Scientist: The site on this target, a PIN domain protein from the PVC group, mixes exposed hydrocarbon with charged side chains and open backbone. How does a minibinder cover the greasy parts while satisfying the polar ones?

The target sequence is: MRPRRYYLDTSVLGGFYDAEFEVPTRTLFEEFRLAVSIGVISEVVLAELDRAPRRVRDLLRTEGPFSWEIVQETEESIELAEQYLSSGVVGPRFFDDCRHVAIATIEKVEVMLSWNLRHIVHYDKIRLFNAVNLIQGYGTLEIRTPAEVISYDE

The starting binder is: KRYIDYNREERIKLAEKALKIVDRIVKEEGVKDPNLEVNIKRLAYLVVLTLILDEEDEGLVERTVKEDIMILFPGVSPEKAKKIAEKILKEV

Predicted starting complex, target first:
């Protein structure tokens, strides 16, 4: 039995301390602590954390250990991210969102997780990202919020 | 040859063709939108996605494209969206 790999954008880490998203986010991180699932953290996320509040920046060290992987941004993922932008999925200001989706696509994670409901976890955006993925020869990517994938007690 | 079986080069050419067709038809129909150029691109990519996934169900394809037009271009009536969808799909 193999744990699911979830790509986390930076908004998920920020949700650990955000009153609106805290409960589902901390539930997700408990799954990583128990190795029920694996958190995939890209170097893009690590770079974004350098500008985050200290507690968010230090989260993986102070609240861990978590089951997680560090993955790289590559020339291939950058090219795919540029295709999302040139295809009009989101505006130029949101290129960083494209970088996350591209890395998650190439890493073939089970799900990409994000709290960015306007530019990532939105029905129309998900369809547009996946249109580009299929045209460029990749598989489709499941994109969800943490609330949609965590286990709830019955 | 089914669209789902197209390789990358064939899919890119399909997207380029869809973009030209969507651009022309949307403008010929007099569609106005504050984000016209970007929504033309989005519609073209959604048409290609729909064809790759659902080509065999012509009714579903037409309804999906019509709905996408109405979402991307809120000023377009359902009747006009249907007309535009039919024109696009006839040429792609």
């Amino acid at each position: 039995m193999r744990p699911r790999r979830y790509y986390l954008d930076t908004s998920v880490l920020g949700g650990f301390y955000d009153a609106e998203f805290e409960v589902p986010t901390r539930t997700l991180f408990e799954e990583f602590r128990l190795a029920v699932s694996i958190g995939v953290i890209s170097e893009v996320v690590l770079a974004e954390l350098d500008r985050a509040p200290r507690r968010v920046r230090d989260l993986l060290r102070t609240e861990g250990p978590f089951s997680w992987e560090i993955v790289q941004e590559t020339e291939e993922s950058i090219e795919l991210a540029e295709q999302y932008l040139s295809s009009g999925v989101v505006g130029p200001r949101f290129f960083d969102d494209c970088r996350h989706v591209a890395i998650a696509t190439i890493e073939k994670v089970e799900v990409m997780l994000s709290w960015n409901l306007r530019h990532i976890v939105h029905y129309d955006k998900i369809r547009l990202f996946n249109a580009v993925n299929l045209i460029q020869g990749y598989g489709t990517l499941e994109i969800r919020t943490p609330a949609e994938v965590i286990s709830y007690d019955e | 040859k089914r669209y789902i079986d197209y390789n990358r080069e064939e899919r890119i050419k399909l997207a380029e063709k869809a973009l030209k067709i969507v651009d022309r038809i949307v403008k010929e129909e007099g569609v106005k939108d504050p984000n016209l150029e970007v929504n033309i691109k989005r519609l073209a990519y959604l048409v290609v996605l729909t064809l790759i996934l659902d080509e065999e169900d012509e009714g579903l394809v037409e309804r999906t494209v019509k709905e996408d037009i109405m979402i991307l271009f809120p000023g377009v009536s359902p009747e006009k969206a249907k007309k535009i969808a039919e024109k696009i799909l006839k040429e792609v």

Colleague: That depends on which side chain meets each part of the site, two helical stretches and their adjoining loops. Plausible as they may be, all the structures and binding effects here are computed, not measured.

Scientist: Take arginine 8 to leucine, in the binder's first helix. What happens?

Colleague: Predicted affinity falls sharply. Arg8 lies against the target's Gln136 and hydrogen-bonds to both its backbone and its side chain. Leucine still touches Gln136 but has no side-chain donor, so the lost bonds probably explain the drop. The starting design remains the baseline, the best so far, on which each candidate is built.

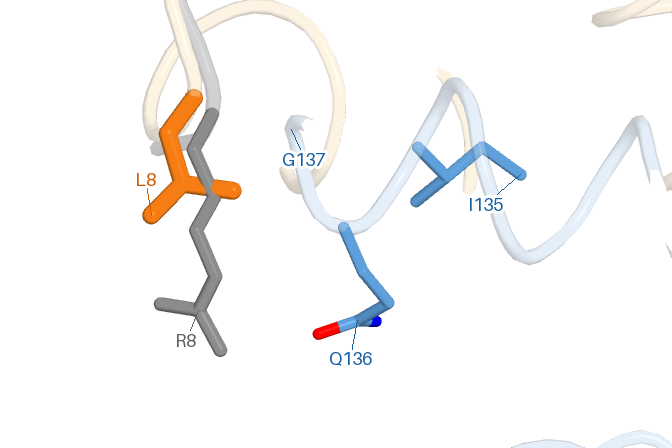
Arginine 8 to leucine near target Gln136, with the old side chain gray, the new one orange and target residues blue. The close-ups each come from a single predicted structure, whose polar contacts are dashed; the text counts only contacts that most of the models share.

Scientist: What about valine 38 to glycine with leucine 46 to phenylalanine, both in the second helix?

Colleague: The pair brings a large fall in predicted affinity. Glycine gives up valine's contact with target Gly88. Phenylalanine keeps leucine's contacts with target Arg127 and Leu128 and adds Asp124, while binder Ala15 loses touch with target Ile135. Glycine may loosen the helix, or the ring may shift the fit; this candidate cannot separate them.

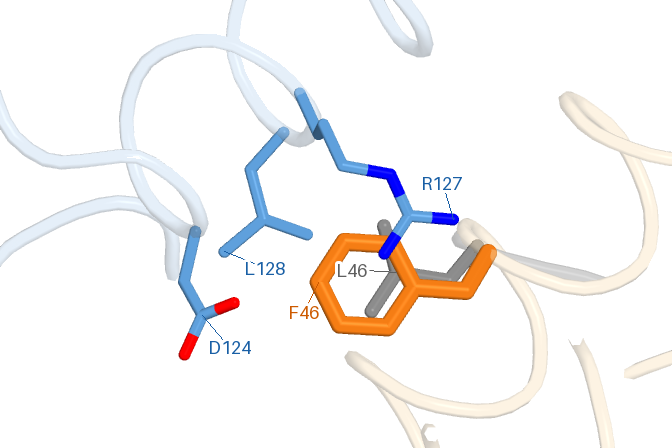
Leucine 46 to phenylalanine beside target Asp124, Arg127 and Leu128.

Scientist: In that same helix, how do lysine 41 to leucine and arginine 42 to serine fare?

Colleague: Predicted affinity falls steeply. Lys41 and Arg42 hydrogen-bond to the backbone of target Ser86 and Gly88, respectively. Leu41 merely rests on target Ser87, and Ser42 retains only the contact with Leu128. Binder Tyr45 gains target Ala131, but Val38 leaves Gly88. Removing Arg42's positive charge from beside target Lys125 apparently cannot make up for the losses.

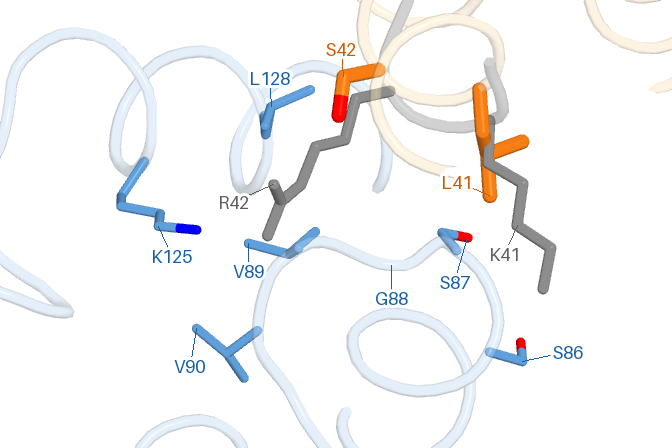
Lysine 41 to leucine and arginine 42 to serine near target Ser86, Ser87, Gly88 and Leu128.

Scientist: And arginine 11 to glutamate, in the first helix?

Colleague: Predicted affinity falls a long way, and the binder has no reliable placement. Arg11 donates a hydrogen bond to the backbone of target Leu134 and leans on Ile135. Carbonyls near a helix end tend to welcome positive donors, whereas glutamate is a negative acceptor, a likely mismatch.

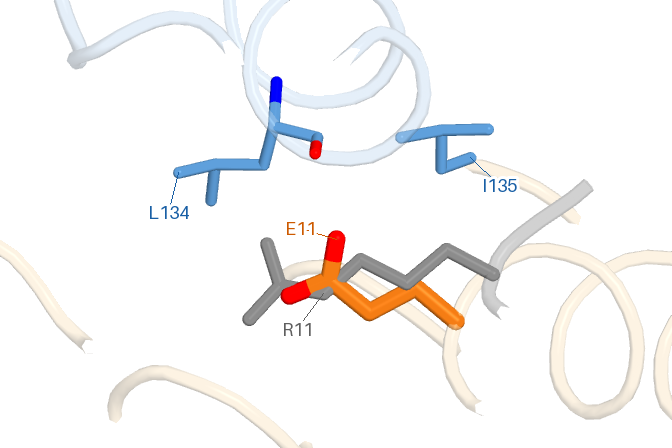
Arginine 11 to glutamate by target Leu134 and Ile135.

Scientist: What does tyrosine 45 to isoleucine do, midway along the second helix?

Colleague: Predicted affinity rises. Tyrosine hydrogen-bonds to target Ser87 and contacts Ser87, Val132 and Ile135. Isoleucine gives up the bond and Val132, keeps touching Ser87 and Ile135, and picks up Leu128 and Ala131. A compact, branched hydrocarbon seems to fit this mostly nonpolar patch well enough to outweigh the lost bond. Ile45 joins the baseline.

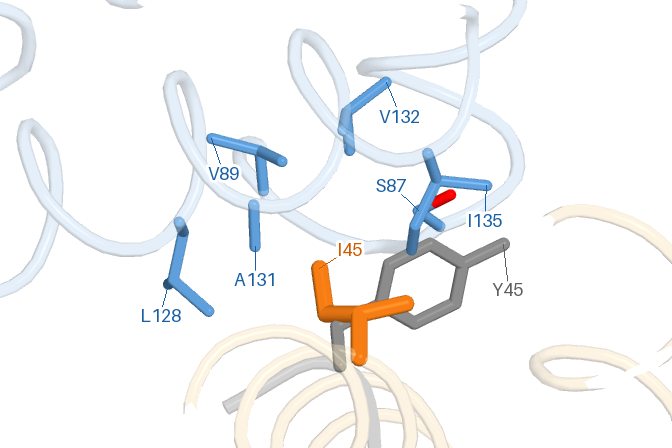
Tyrosine 45 to isoleucine among target Ser87, Leu128, Ala131, Val132 and Ile135.

Scientist: Suppose arginine 11 to methionine comes with leucine 46 to aspartate.

Colleague: Predicted affinity falls heavily, leaving the arrangement of the complex uncertain. Methionine cannot supply Arg11's bond to the target's Leu134 backbone. Aspartate might seem a partner for target Arg127, but it removes the hydrocarbon that covers Arg127 and Leu128. Either replacement could be responsible.

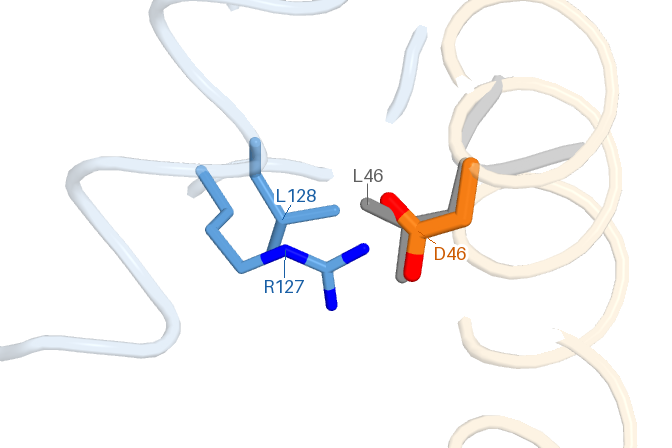
Leucine 46 to aspartate, overlaid on the earlier design's pose beside target Arg127 and Leu128.

Scientist: How about leucine 46 to arginine plus leucine 53 to alanine, farther along the second helix?

Colleague: There is a large fall in predicted affinity, with no dependable binding geometry. Arg46 would bring positive charge close to target Arg127, where leucine offers a neutral surface. Leu53 only grazes target Leu134 in this baseline, so I suspect the arginine more, though neither is tested alone.

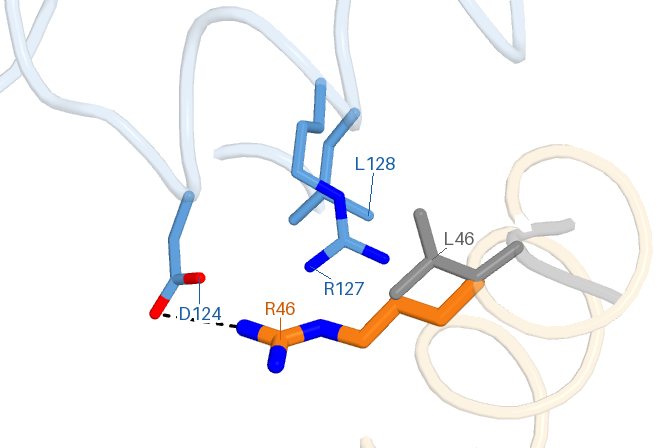
Leucine 46 to arginine near target Asp124, Arg127 and Leu128.

Scientist: What comes of arginine 8 to serine with leucine 53 to tryptophan?

Colleague: Predicted affinity falls sharply, and where the binder sits becomes unclear. Serine is probably too short to reproduce Arg8's bonds to target Gln136 and its contact with Gly137. Tryptophan could crowd target Leu134, which Leu53 only brushes, but without a trustworthy structure that is conjecture.

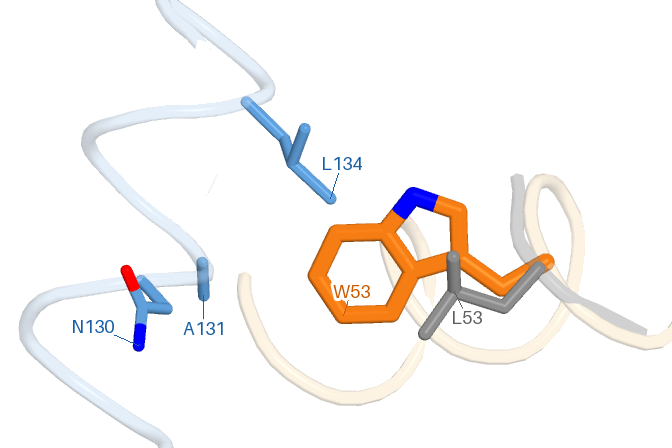
Leucine 53 to tryptophan, overlaid on the earlier design's pose near target Asn130, Ala131 and Leu134.

Scientist: And arginine 8 to histidine with alanine 15 to glutamate, both in the first helix?

Colleague: Together they make predicted affinity fall substantially. Histidine hydrogen-bonds to the backbone of target Ile135 and Gln136, but loses the bond to Gln136's side chain and the Gly137 contact. Glu15 touches Ile135 as alanine does, now placing a charge against hydrocarbon. Backbone bonds at position 8 apparently do not suffice here, though the glutamate may carry the cost.

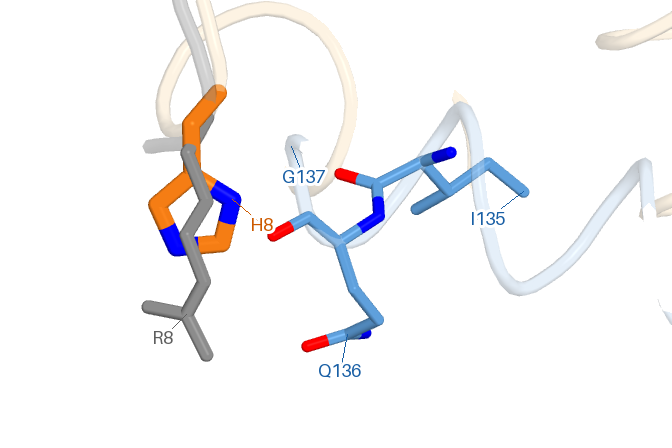
Arginine 8 to histidine beside target Ile135, Gln136 and Gly137.

Scientist: What if leucine 46 to glutamine accompanies aspartate 68 to asparagine, in the third helix?

Colleague: Predicted affinity falls greatly, and no convincing docked arrangement emerges. In the baseline, Leu46 lies against target Arg127 and Leu128, while Asp68 forms a salt bridge with Arg127. The amides make the first position polar and the second neutral, plausibly weakening both holds on that arginine.

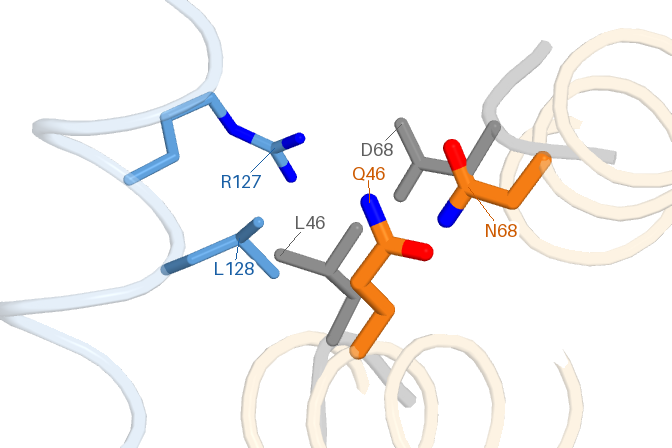
Leucine 46 to glutamine and aspartate 68 to asparagine near target Arg127 and Leu128.

Scientist: How does valine 22 to isoleucine, in the first helix, do alongside isoleucine 45 to tyrosine?

Colleague: Predicted affinity falls, though not drastically. Neither residue at position 22 has a lasting target contact. Tyr45 regains its bond to target Ser87 and its Val132 contact, but surrenders Leu128 and Ala131. That mirrors the earlier single replacement, so tyrosine is the likelier cause.

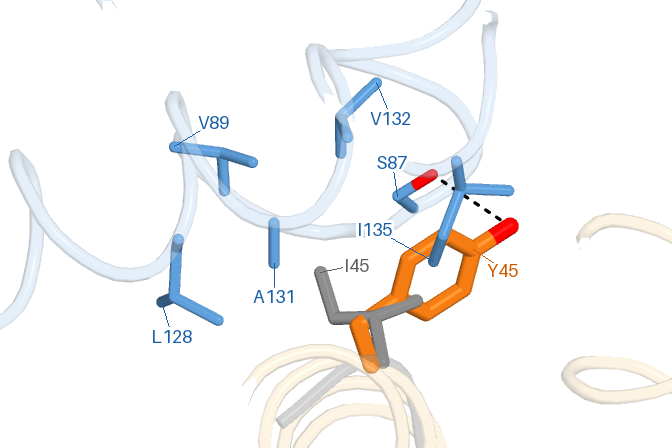
Isoleucine 45 to tyrosine among target Ser87, Leu128, Ala131, Val132 and Ile135.

Scientist: Consider the neighbors together: isoleucine 45 to glutamate and leucine 46 to glutamate.

Colleague: The fall in predicted affinity is large, and the binder's position is unresolved. The original pair covers target Leu128, with Ile45 also reaching Ala131 and Ile135. Burying carboxylates there would mean stripping away their water, a cost that nearby target Arg127 presumably cannot repay.

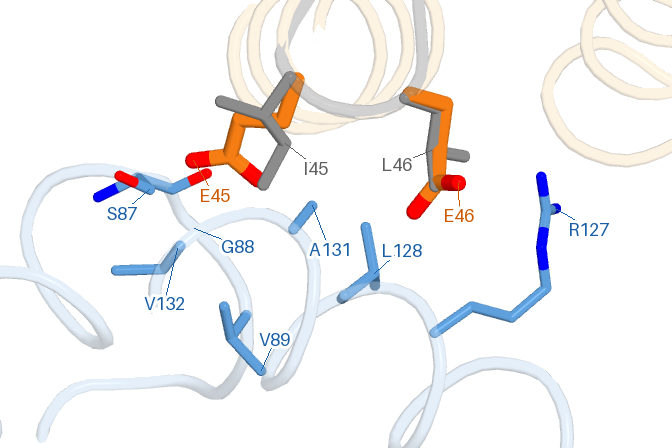
Isoleucine 45 and leucine 46 to glutamate, overlaid on the earlier design's pose near target Ser87, Arg127, Leu128 and Ala131.

Scientist: What about arginine 11 to glutamate with threonine 64 to aspartate, in the third helix?

Colleague: Predicted affinity falls far below the baseline's, without a credible bound structure. Thr64 scarcely reaches target Arg127, which aspartate might attract. But Glu11 removes the donor to the target's Leu134 backbone and was already very costly alone, so this says little about Asp64.

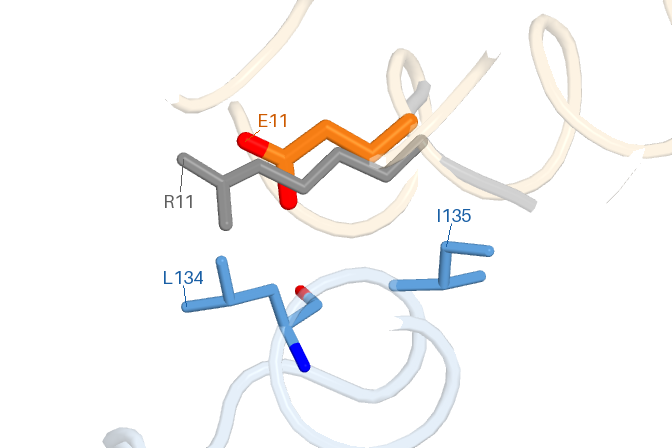
Arginine 11 to glutamate, overlaid on the earlier design's pose by target Leu134 and Ile135.

Scientist: And isoleucine 45 to glutamate with leucine 46 to phenylalanine?

Colleague: Predicted affinity falls markedly. Glu45 hydrogen-bonds to target Ser87 but abandons Leu128, Ala131 and Ile135. Phe46 adds target Asp124 to leucine's contacts, while binder Val38 and Lys41 stop resting on target Gly88 and Ser87. As with tyrosine, a bond to Ser87 seems a poor trade for nonpolar coverage, although phenylalanine may share the blame.

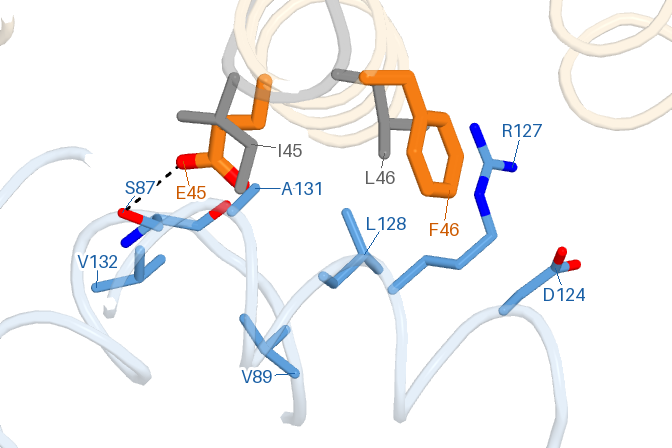
Isoleucine 45 to glutamate and leucine 46 to phenylalanine near target Ser87, Asp124, Arg127 and Leu128.

Scientist: What follows from leucine 49 to methionine, in the second helix, with isoleucine 71 to arginine, in the third?

Colleague: This candidate's predicted affinity rises. In the baseline, Leu49 contacts only target Ala131; the longer, flexible methionine also reaches Arg127, Asn130 and Leu134. Ile71 hardly meets target Asp124, whereas arginine forms a salt bridge with it. Both changes look helpful, but neither is isolated. Both enter the baseline.

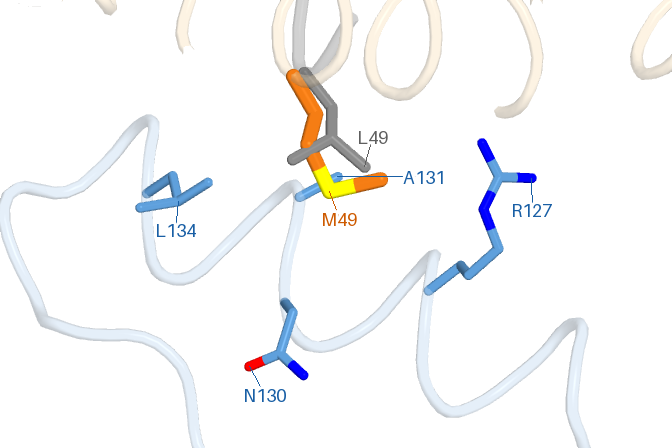
Leucine 49 to methionine against target Arg127, Asn130, Ala131 and Leu134.

Scientist: How do arginine 42 to isoleucine and leucine 53 to isoleucine compare with that?

Colleague: Predicted affinity falls steeply. Ile42 keeps the contact with target Leu128 but loses arginine's bonds to the Gly88 and Val89 backbone. Binder Val38 also leaves target Gly88, and Lys41 loses Ser86 and Ser87. Position 53 touches target Leu134 either way. As with Ser42, the grip on this loop appears to weaken, despite removing a charge near target Lys125.

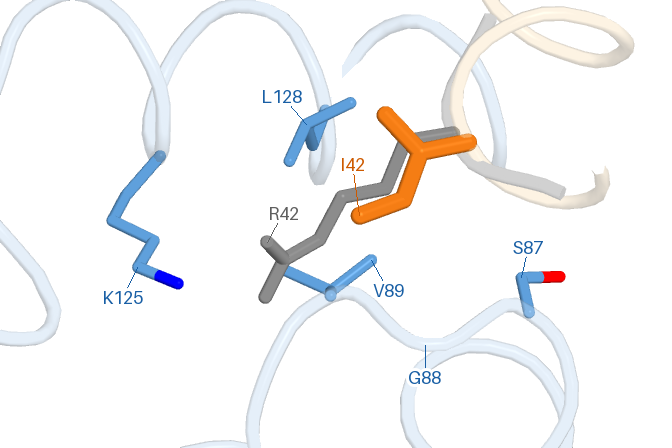
Arginine 42 to isoleucine near target Gly88, Val89, Lys125 and Leu128.

Scientist: What does alanine 15 to tryptophan do in the first helix?

Colleague: It causes a large fall in predicted affinity. Both side chains touch target Ile135, and binder Ile52 even gains a contact with it. The contacts do not explain the result, though the bulky ring may be awkward to accommodate.

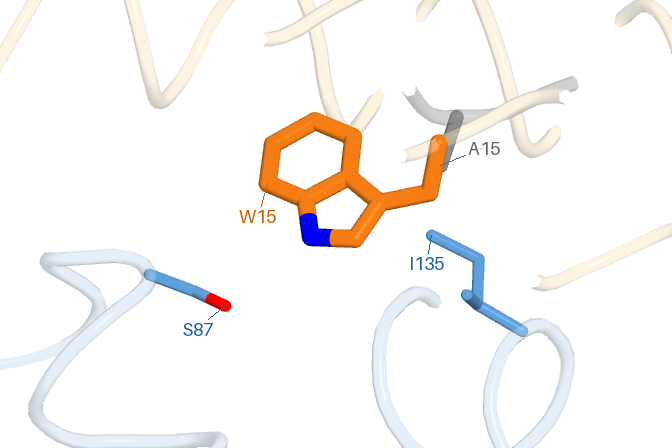
Alanine 15 to tryptophan near target Ser87 and Ile135.

Scientist: Which design comes out best overall?

Colleague: The one carrying tyrosine 45 to isoleucine, leucine 49 to methionine and isoleucine 71 to arginine. Its predicted affinity is far above the starting design's, and its interface is modelled with confidence.

Its sequence is: KRYIDYNREERIKLAEKALKIVDRIVKEEGVKDPNLEVNIKRLAILVVMTLILDEEDEGLVERTVKEDIMRLFPGVSPEKAKKIAEKILKEV

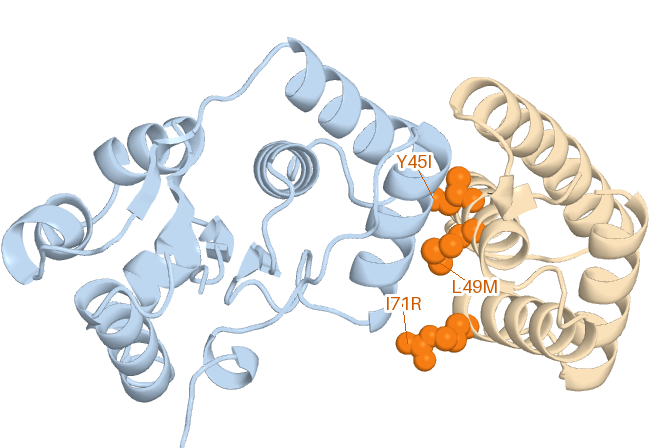
The final complex, with the target pale blue, the binder pale orange and side chains that differ from the start as orange spheres.

Scientist: So what does this target want from a binder?

Colleague: The predictions favor a nonpolar center, with binder Ile45, Leu46 and Met49 covering the target helix around Leu128 and Ala131. Small Ala15 and Val48 meet target Ile135, and Leu53 meets Leu134.

Around that center they favor long, positive donors: binder Arg8 for target Gln136, Arg11 for the Leu134 backbone, and Lys41 and Arg42 for the backbone from Ser86 to Val89, with binder Val38 alongside. Opposite charges complete the edge, binder Asp68 pairing with target Arg127 and binder Arg71 with target Asp124.

They disfavor removing those donors, putting polar or charged groups at binder positions 45 and 46, and adding bulk at 15. The evidence is firmest at positions 8, 11, 15 and 45, where single replacements isolate the effect; elsewhere it rests on paired replacements and modelled contacts.